# A minibinder against a haloacid dehalogenase-like hydrolase

The starting design was a 75-residue minibinder that laid two helices against a haloacid dehalogenase-like hydrolase from the Terrabacteria group.

Target sequence, possibly one domain of the protein: MIKLMIPGKGVVALEVLVLDFNGTLALDGNMLESVREHLRRLALLMDIHILTSDTFGTVKRQCQGLPVQVNVLSSSNHTKEKADYVLNFNPDHVVAVGNGANDQLMLEKAFLGIGVIGFEGACTSALLSSDVIVKDIEDAFGLLLKPQRLKATLRQ

Starting binder sequence: NNSEDEMSLAEIIEINKENWVGVRKAFKAALEAAEKAGASEEELEEIRERAEMKDEKFKAGIAEYEEKYAKELAQ

A model of the two together, with the target as the first chain:
């Protein structure tokens, strides 16, 4: 759990990290080793959930052995399904990270929505639904691993 | 339903069980690093408590899929 006192928001306790796989964690279906290493560090502080609609072979190859829970999107409406997944927790303790149009509701419903531009670009409506926008996934991890950056961004 | 394109419940359980081993490895490494850095016994105990809480959360998440799988087999 990451705890902060943020002027204007009070005590913040971030317990859950919800991540989309493609476009957010992976480029062209591949996750960088630096991303895996950051996930291992974050898992010491937060409960990490990856949401995916990919095949078993891809998920096994990219996520096997990481200290993260993998959850499969199975409905025809991934936008709603991702948001519903966030709402299964206390949203006041959830960080969601995404970049695509189907991430916009989960980014809005989480306490902290982080929009990632990345190399592939980001959907404008997803970025506008976010509380914070960063240029890449490594900077999103930086906000959580160095939470004074997050406090400086959110304080009133 | 086109279940051939989706991960089965057995496959989801398999990945999450392997990732549960990953949790134990991550916390073991964190404890070893903290000991090398001269962490207090209080700091080491906090890491152990987080590891236990995380272990229970993985167990519970896997158990939810195992319950669904058992219901699927009983059809």
């Amino acid at each position: 759990m990451i705890k902060l006192m943020i002027p204007g928001k009070g005590v913040v306790a971030l317990e859950v990290l919800v991540l989309d796989f493609n476009g957010t964690l992976a480029l062209d279906g591949n996750m960088l080793e630096s991303v895996r290493e950051h996930l291992r560090r974050l898992a010491l502080l937060m409960d990490i959930h990856i949401l995916t609609s990919d095949t078993f072979g891809t998920v096994k190859r990219q996520c096997q052995g990481l200290p993260v829970q993998v959850n499969v999107l199975s409905s025809s409406n991934h936008t709603k399904e991702k948001a519903d997944y966030v709402l299964n927790f206390n949203p006041d303790h959830v960080v969601a990270v995404g970049n695509g149009a189907n991430d916009q509701l989960m980014l809005e419903k989480a306490f902290l929505g982080i929009g990632v531009i990345g190399f592939e670009g980001a959907c404008t409506s997803a970025l506008l639904s976010s509380d914070v926008i960063v240029k890449d996934i490594e900077d999103a991890f930086g906000l959580l691993l160095k939470p004074q950056r997050l406090k400086a961004t959110l304080r009133q | 339903n086109n279940s051939e394109d989706e991960m089965s419940l057995a496959e989801i359980i398999e990945i999450n069980k392997e990732n549960w081993v990953g949790v134990r490895k991550a916390f073991k490494a964190a404890l070893e690093a903290a000991e090398k850095a001269g962490a207090s016994e209080e700091e080491l105990e906090e890491i152990r408590e987080r590891a236990e809480m995380k272990d229970e959360k993985f167990k519970a998440g896997i158990a939810e899929y195992e319950e669904k799988y058992a219901k699927e087999l009983a059809q």

Helix 1 supplied most of the interface. Binder Met7, Glu11, Ile12, Glu14 and Ile15 covered a patch around target Phe56, Lys60 and Val72. Binder Asn16 and Asn19 hydrogen-bonded to the target backbone between Cys63 and Val70, and the following turns rested on target Pro67 and Leu44. From helix 2, Lys54 and Lys57 paired with target Asp47, while Phe58 and Tyr65 lay along the target's Pro67–Asn71 stretch.

All structures and outcomes here were computed, and none was measured. Each design was built on the best one so far, called the reference, and compared with it.

## Along the target's loop and strand

F58Q/G61T left the design a much weaker predicted binder. Binder Phe58 had rested against target Pro67, Val68 and Gln69, with Gly61 just reaching Gln69. The variant could not be placed reliably. Losing the ring or crowding the space beside the glycine could each have been responsible.

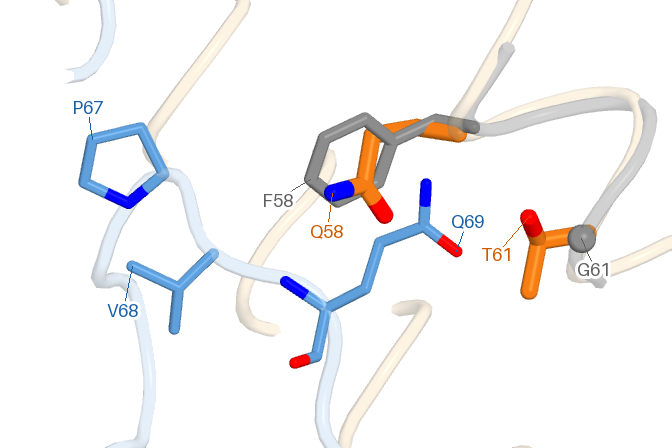
F58Q/G61T laid onto the reference pose, with old side chains in gray, new ones in orange and target Pro67, Val68 and Gln69 in blue. Only one of the repeated predictions is pictured each time, with dashes for its possible hydrogen bonds; only those that persist from model to model count as bonds in the text.

N16F was expected to lower affinity for the target sharply. Binder Asn16 had hydrogen-bonded to the backbone of target Val70, and the variant had no dependable pose. A phenyl ring cannot replace that bond and was probably too bulky so close to the strand.

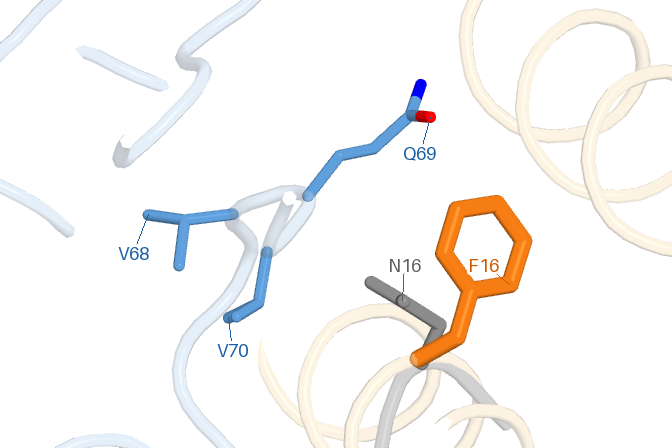
N16F laid onto the reference pose, beside target Val68, Gln69 and Val70.

For M7N/Y65H, predicted binding was on par with the reference's. Binder Asn7 gave up methionine's packing against target Thr55, Phe56, Val59 and Val72, while His65 preserved the hydrogen bond to target Asn71. Met7 seemed dispensable, although a new salt bridge from binder Lys57 to target Glu15 may have compensated. Neither change was kept.

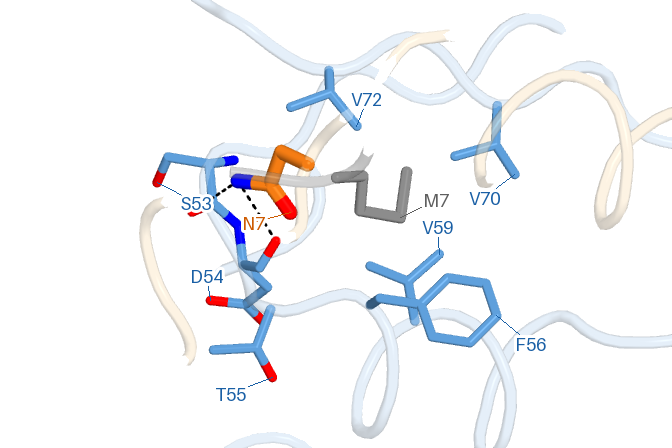
M7N with nearby target residues, including Thr55, Phe56, Val59 and Val72.

Introducing E14D/F58Y greatly decreased modelled affinity, and no convincing complex emerged. Binder Glu14 had reached target Phe56 and formed a salt bridge with Lys60, both harder for a shorter aspartate. Tyrosine added a hydroxyl where binder Phe58 met the target, possibly burying a polar group without a partner.

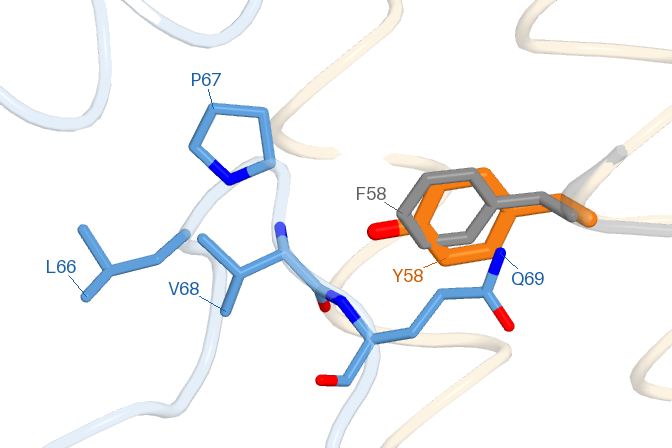
F58Y laid onto the reference pose, near target Leu66, Pro67, Val68 and Gln69.

## The Leu44 and Phe56 ends of the site

G22P/A30L made for a far weaker binder in the prediction. Binder Gly22 had skimmed target Gly65 and Pro67, and binder Ala30 had sat against target Leu44. With no reliable pose, the cause remained open: proline tends to disrupt a helix, and leucine may not have fitted where alanine did.

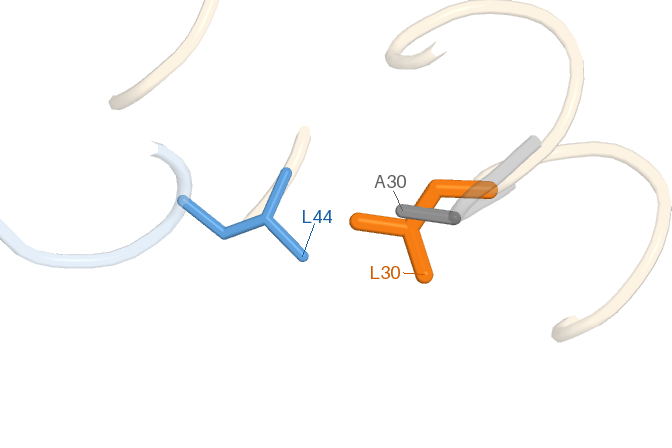
A30L laid onto the reference pose, next to target Leu44.

M7Q/E14D was expected to leave affinity about intact. Neither new side chain held a steady contact, but binder Ser8 and Ile12 now met target Phe56, apparently covering for them. The design was not adopted. Its tolerance of E14D made F58Y the likelier source of the loss with E14D/F58Y.

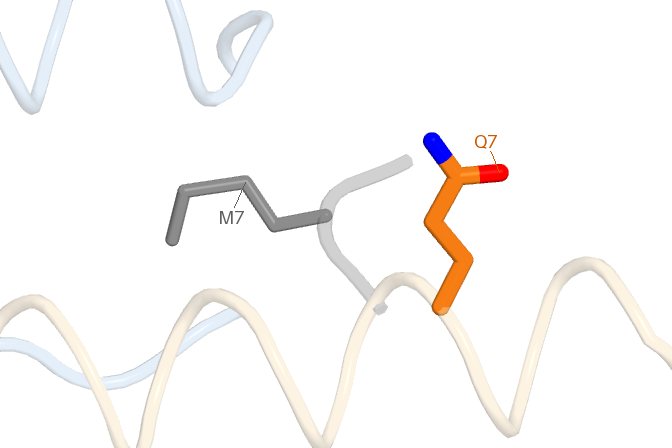
M7Q with the old binder laid onto the new pose and no target residue near enough to draw.

## Around Asp47 and the Gln69–Val72 strand

For K57F/Y65L, expected binding was far weaker than the reference's. Binder Lys57 had formed a salt bridge with target Asp47, and binder Tyr65 a hydrogen bond with target Asn71. The variant's placement was uncertain, but neither hydrophobic replacement could supply those polar interactions, which plausibly explained the loss.

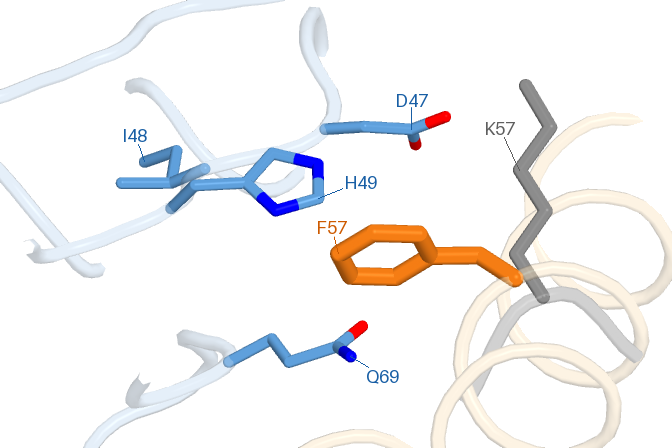
K57F beside target Asp47, Ile48, His49 and Gln69.

Introducing Y65K increased predicted affinity, and this design became the reference. Like tyrosine, binder Lys65 hydrogen-bonded to target Asn71. Elsewhere, binder Lys54 exchanged its bonds to the backbone of target Ala43 and Met46 for packing on Met46. A flexible donor may have suited position 65 better than the tyrosine or histidine ring, but the contacts did not clearly explain the gain.

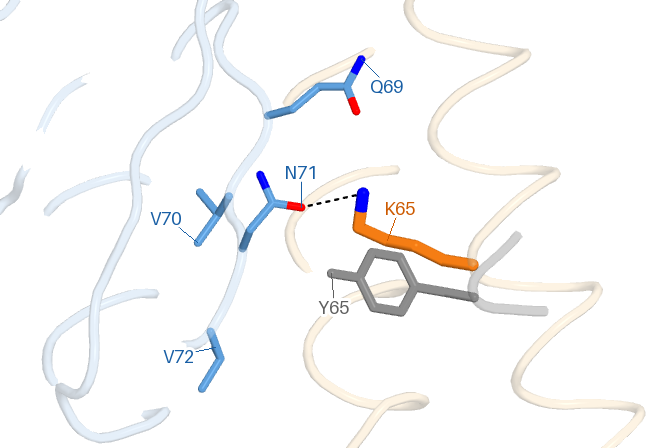
Y65K alongside target Gln69, Val70, Asn71 and Val72.

D5A/K57V/F58W left the binder weaker in the model. Binder Asp5 had made only glancing contact, whereas Lys57 had formed salt bridges with target Glu15 and Asp47, both lost with valine. Binder Trp58 retained the packing on target Val68 and Gln69 and added Pro67. The missing charge pairs were the simplest explanation, though no change was isolated.

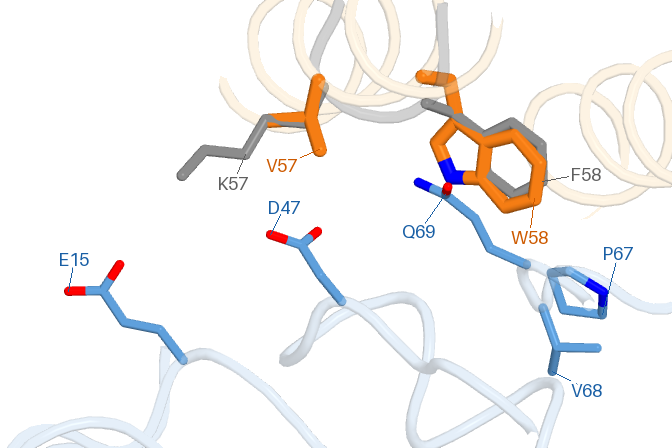
K57V/F58W with target Glu15, Asp47, Pro67, Val68 and Gln69.

R50K/K54R was expected to leave affinity much as it was. Binder Lys50 lost arginine's hydrogen bond to the backbone of target Leu44. Binder Arg54 kept lysine's contacts with target Leu45, Met46 and Asp47 and added a salt bridge to Glu15. The effects may have cancelled, or both may have mattered little. The reference stood.

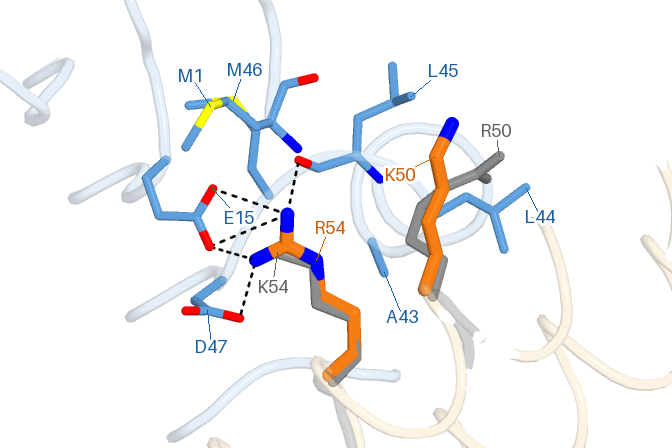
R50K/K54R near target Glu15, Leu44, Leu45, Met46 and Asp47.

For D5Y/I12F/V23Y, computed binding fell far below the reference's, with no trustworthy pose. Binder Asp5 had been peripheral, but Ile12 and Val23 had sat directly on target Val72 and Pro67, respectively. Aromatic rings at those two sites may have held helix 1 away from the surface.

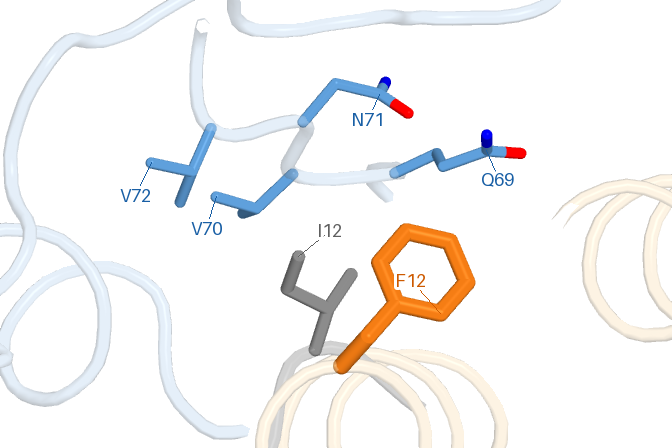
I12F beside target Gln69, Val70, Asn71 and Val72.

Introducing D5R/K54A raised predicted affinity, and both changes were carried forward. Binder Arg5, like the aspartate, only grazed target Thr55 and Phe56. Binder Ala54 gave up a hydrogen bond to the backbone of target Leu45, packing on Met46 and the salt bridge to Asp47, while binder Ile15 lost contact with target Val70. These losses did not explain the improvement, but they suggested that Lys54 was not needed.

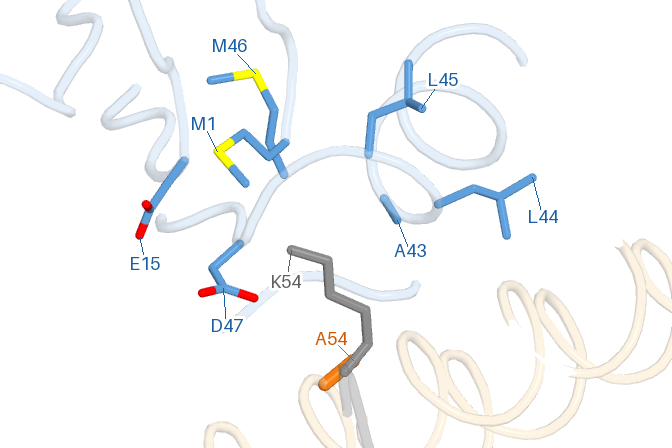
K54A with target Glu15 and the stretch from Ala43 to Asp47.

## The helix 1 face, from Phe56 to Pro67

E11R/I12V gave an about equally good predicted binder and was not kept. Binder Arg11 lost glutamate's contact with target Phe56, while Val12 still reached target Val72. Binder Met7 shed its packing, and Lys65 gained a hydrogen bond to target Gln69. This end of the helix appeared to tolerate some rearrangement.

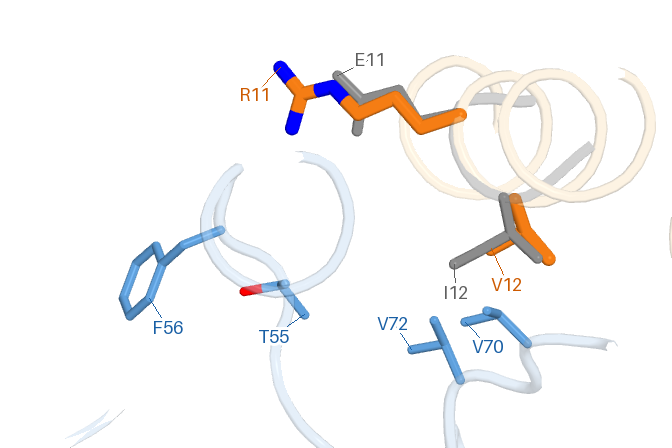
E11R/I12V near target Thr55, Phe56, Val70 and Val72.

E11D/N16W/A26V was expected to reduce affinity severely, and the binder found no clear position. The changes shortened a side chain touching target Phe56, removed the amide bonded to the Val70 backbone and added bulk against target Pro67. Given the N16F result, the ring at binder position 16 was the leading suspect.

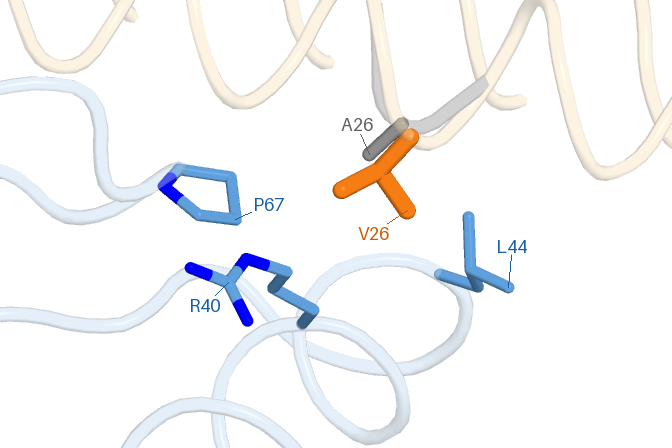
A26V laid onto the reference pose, with target Arg40, Leu44 and Pro67.

For I12L/I15D/E18A, predicted binding was weaker than the reference's. Binder Leu12 reached target Val70 as well as Val72, while Ala18 lost the hydrogen bond to target Gln64. Binder Asp15 gained a salt bridge with target Lys60 but lost isoleucine's packing on Phe56. A charge pair may have been a poor trade for that hydrophobic cover.

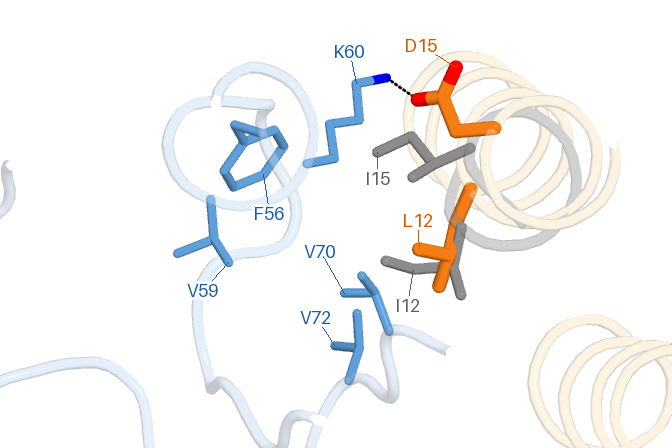
I12L/I15D facing target Phe56, Val59, Lys60, Val70 and Val72.

Introducing S8M/I15L/V23L increased computed affinity, making this design the reference. Binder Met8 packed on target Phe56, where serine had made no steady contact. Binder Leu15 held on to target Phe56 and Lys60 and added Gln64 and Val70, while Leu23 stayed on target Pro67. Binder Ile12 also met Phe56 as Met7 lost its contacts, and Lys65 bonded to target Gln69. Fuller hydrophobic packing probably helped, though no single change could be credited.

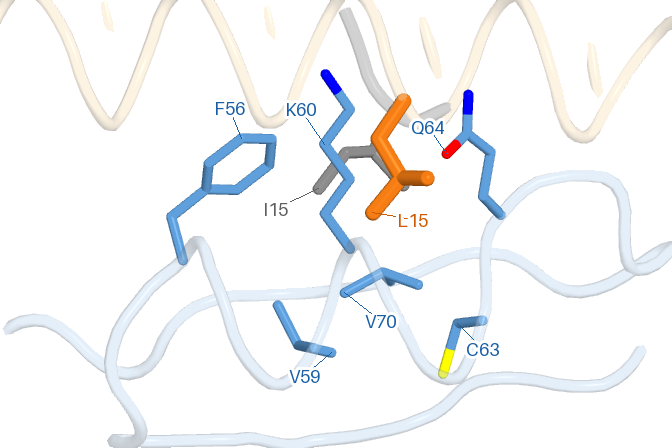
I15L among target Phe56, Val59, Lys60, Cys63, Gln64 and Val70.

E11Y/E18G/L23D left a much weaker predicted binder that could not be placed with confidence. The replaced residues had contacted target Phe56, Gln64 and Pro67, respectively. Aspartate would put a charge against the nonpolar proline ring, glycine could loosen the helix, and tyrosine added bulk. Any of these might have contributed.

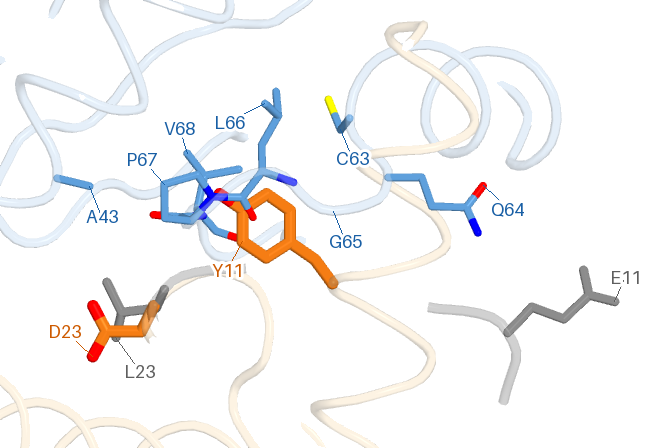
E11Y/L23D laid onto the reference pose, with target Ala43 and Cys63 through Val68.

L15F/E18R/E72Q was expected to lower affinity greatly. Binder Phe15 retained leucine's contacts and added target Cys63, and binder position 72 still only brushed target Ser74. Binder Arg18 lost the hydrogen bond to target Gln64 and brought a positive charge close to Lys60. Repulsion was a plausible cause, although strain from the larger ring could not be excluded.

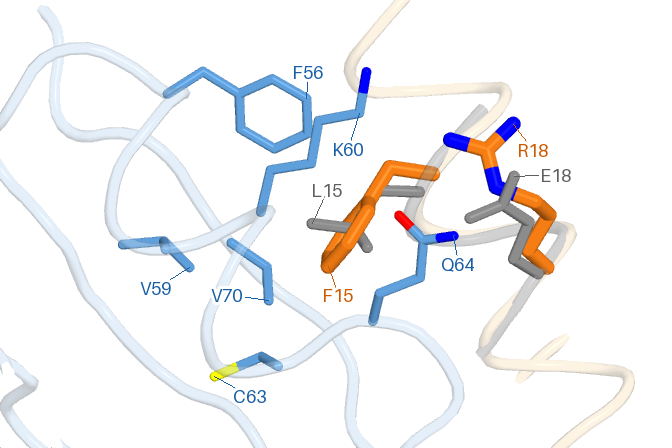
L15F/E18R near target Phe56, Lys60, Cys63, Gln64 and Val70.

For E18A, expected binding was on par with that of the reference, which stayed in place. Binder Ala18 lost glutamate's hydrogen bond and packing with target Gln64, so these apparently contributed little. The earlier losses involving position 18 more likely came from the accompanying changes, or from glycine and arginine themselves.

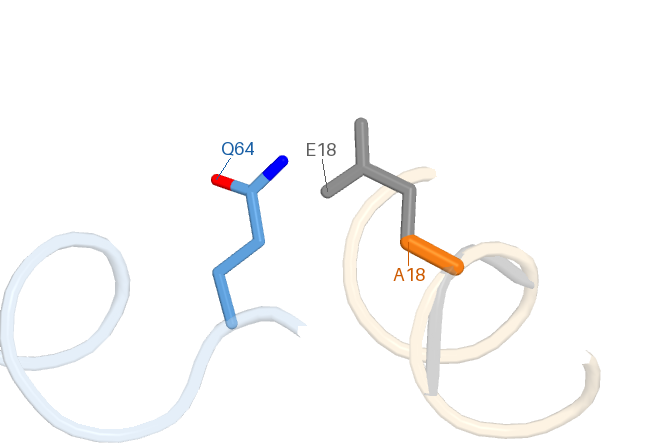
E18A beside target Gln64.

## The interface as a whole

The best design carried D5R/S8M/I15L/V23L/K54A/Y65K. It was predicted to bind far better than the starting design, with a confidently modelled interface.

Final binder sequence: NNSEREMMLAEIIELNKENWVGLRKAFKAALEAAEKAGASEEELEEIRERAEMADEKFKAGIAEKEEKYAKELAQ

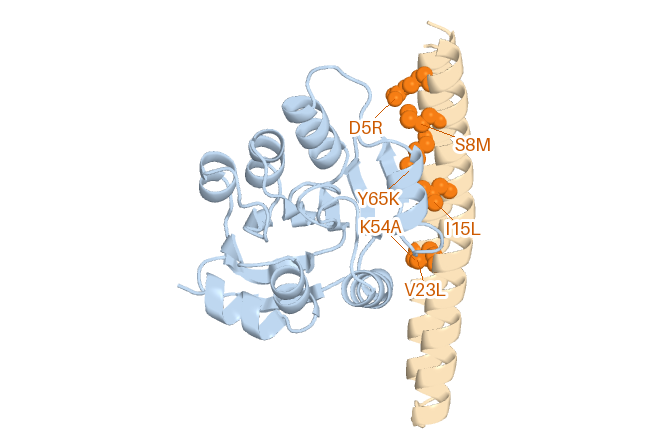
The final complex, with the target in pale blue, the binder in pale orange and side chains that differ from the start as orange spheres.

On helix 1, the predictions favored nonaromatic hydrophobic side chains flanking a polar center. Binder Met8, Ile12 and Leu15 covered the target's Phe56, Val70 and Val72 patch, and binder Leu23 and Ala26 covered Pro67. Between them, binder Asn16 and Asn19 bonded to the target backbone. Further along, binder Phe27 and the small Ala30 met target Leu44. Asn19 and Phe27 were never varied, so their roles rested on contacts alone.

On helix 2, the predictions favored a positive Lys57 opposite target Asp47, phenylalanine at 58 against target Val68 and Gln69, and lysine at 65 as a donor to target Gln69 and Asn71. The original contacts at binder positions 7, 14, 18 and 54 appeared expendable.

The clearest thing to avoid was an aromatic ring at binder position 16. Evidence from combined changes also argued against rings at 12, 15 or 23, aspartate at 15 or 23, arginine at 18 near target Lys60, new proline or glycine within helix 1, replacing Phe58, and purely hydrophobic side chains at 57 or 65.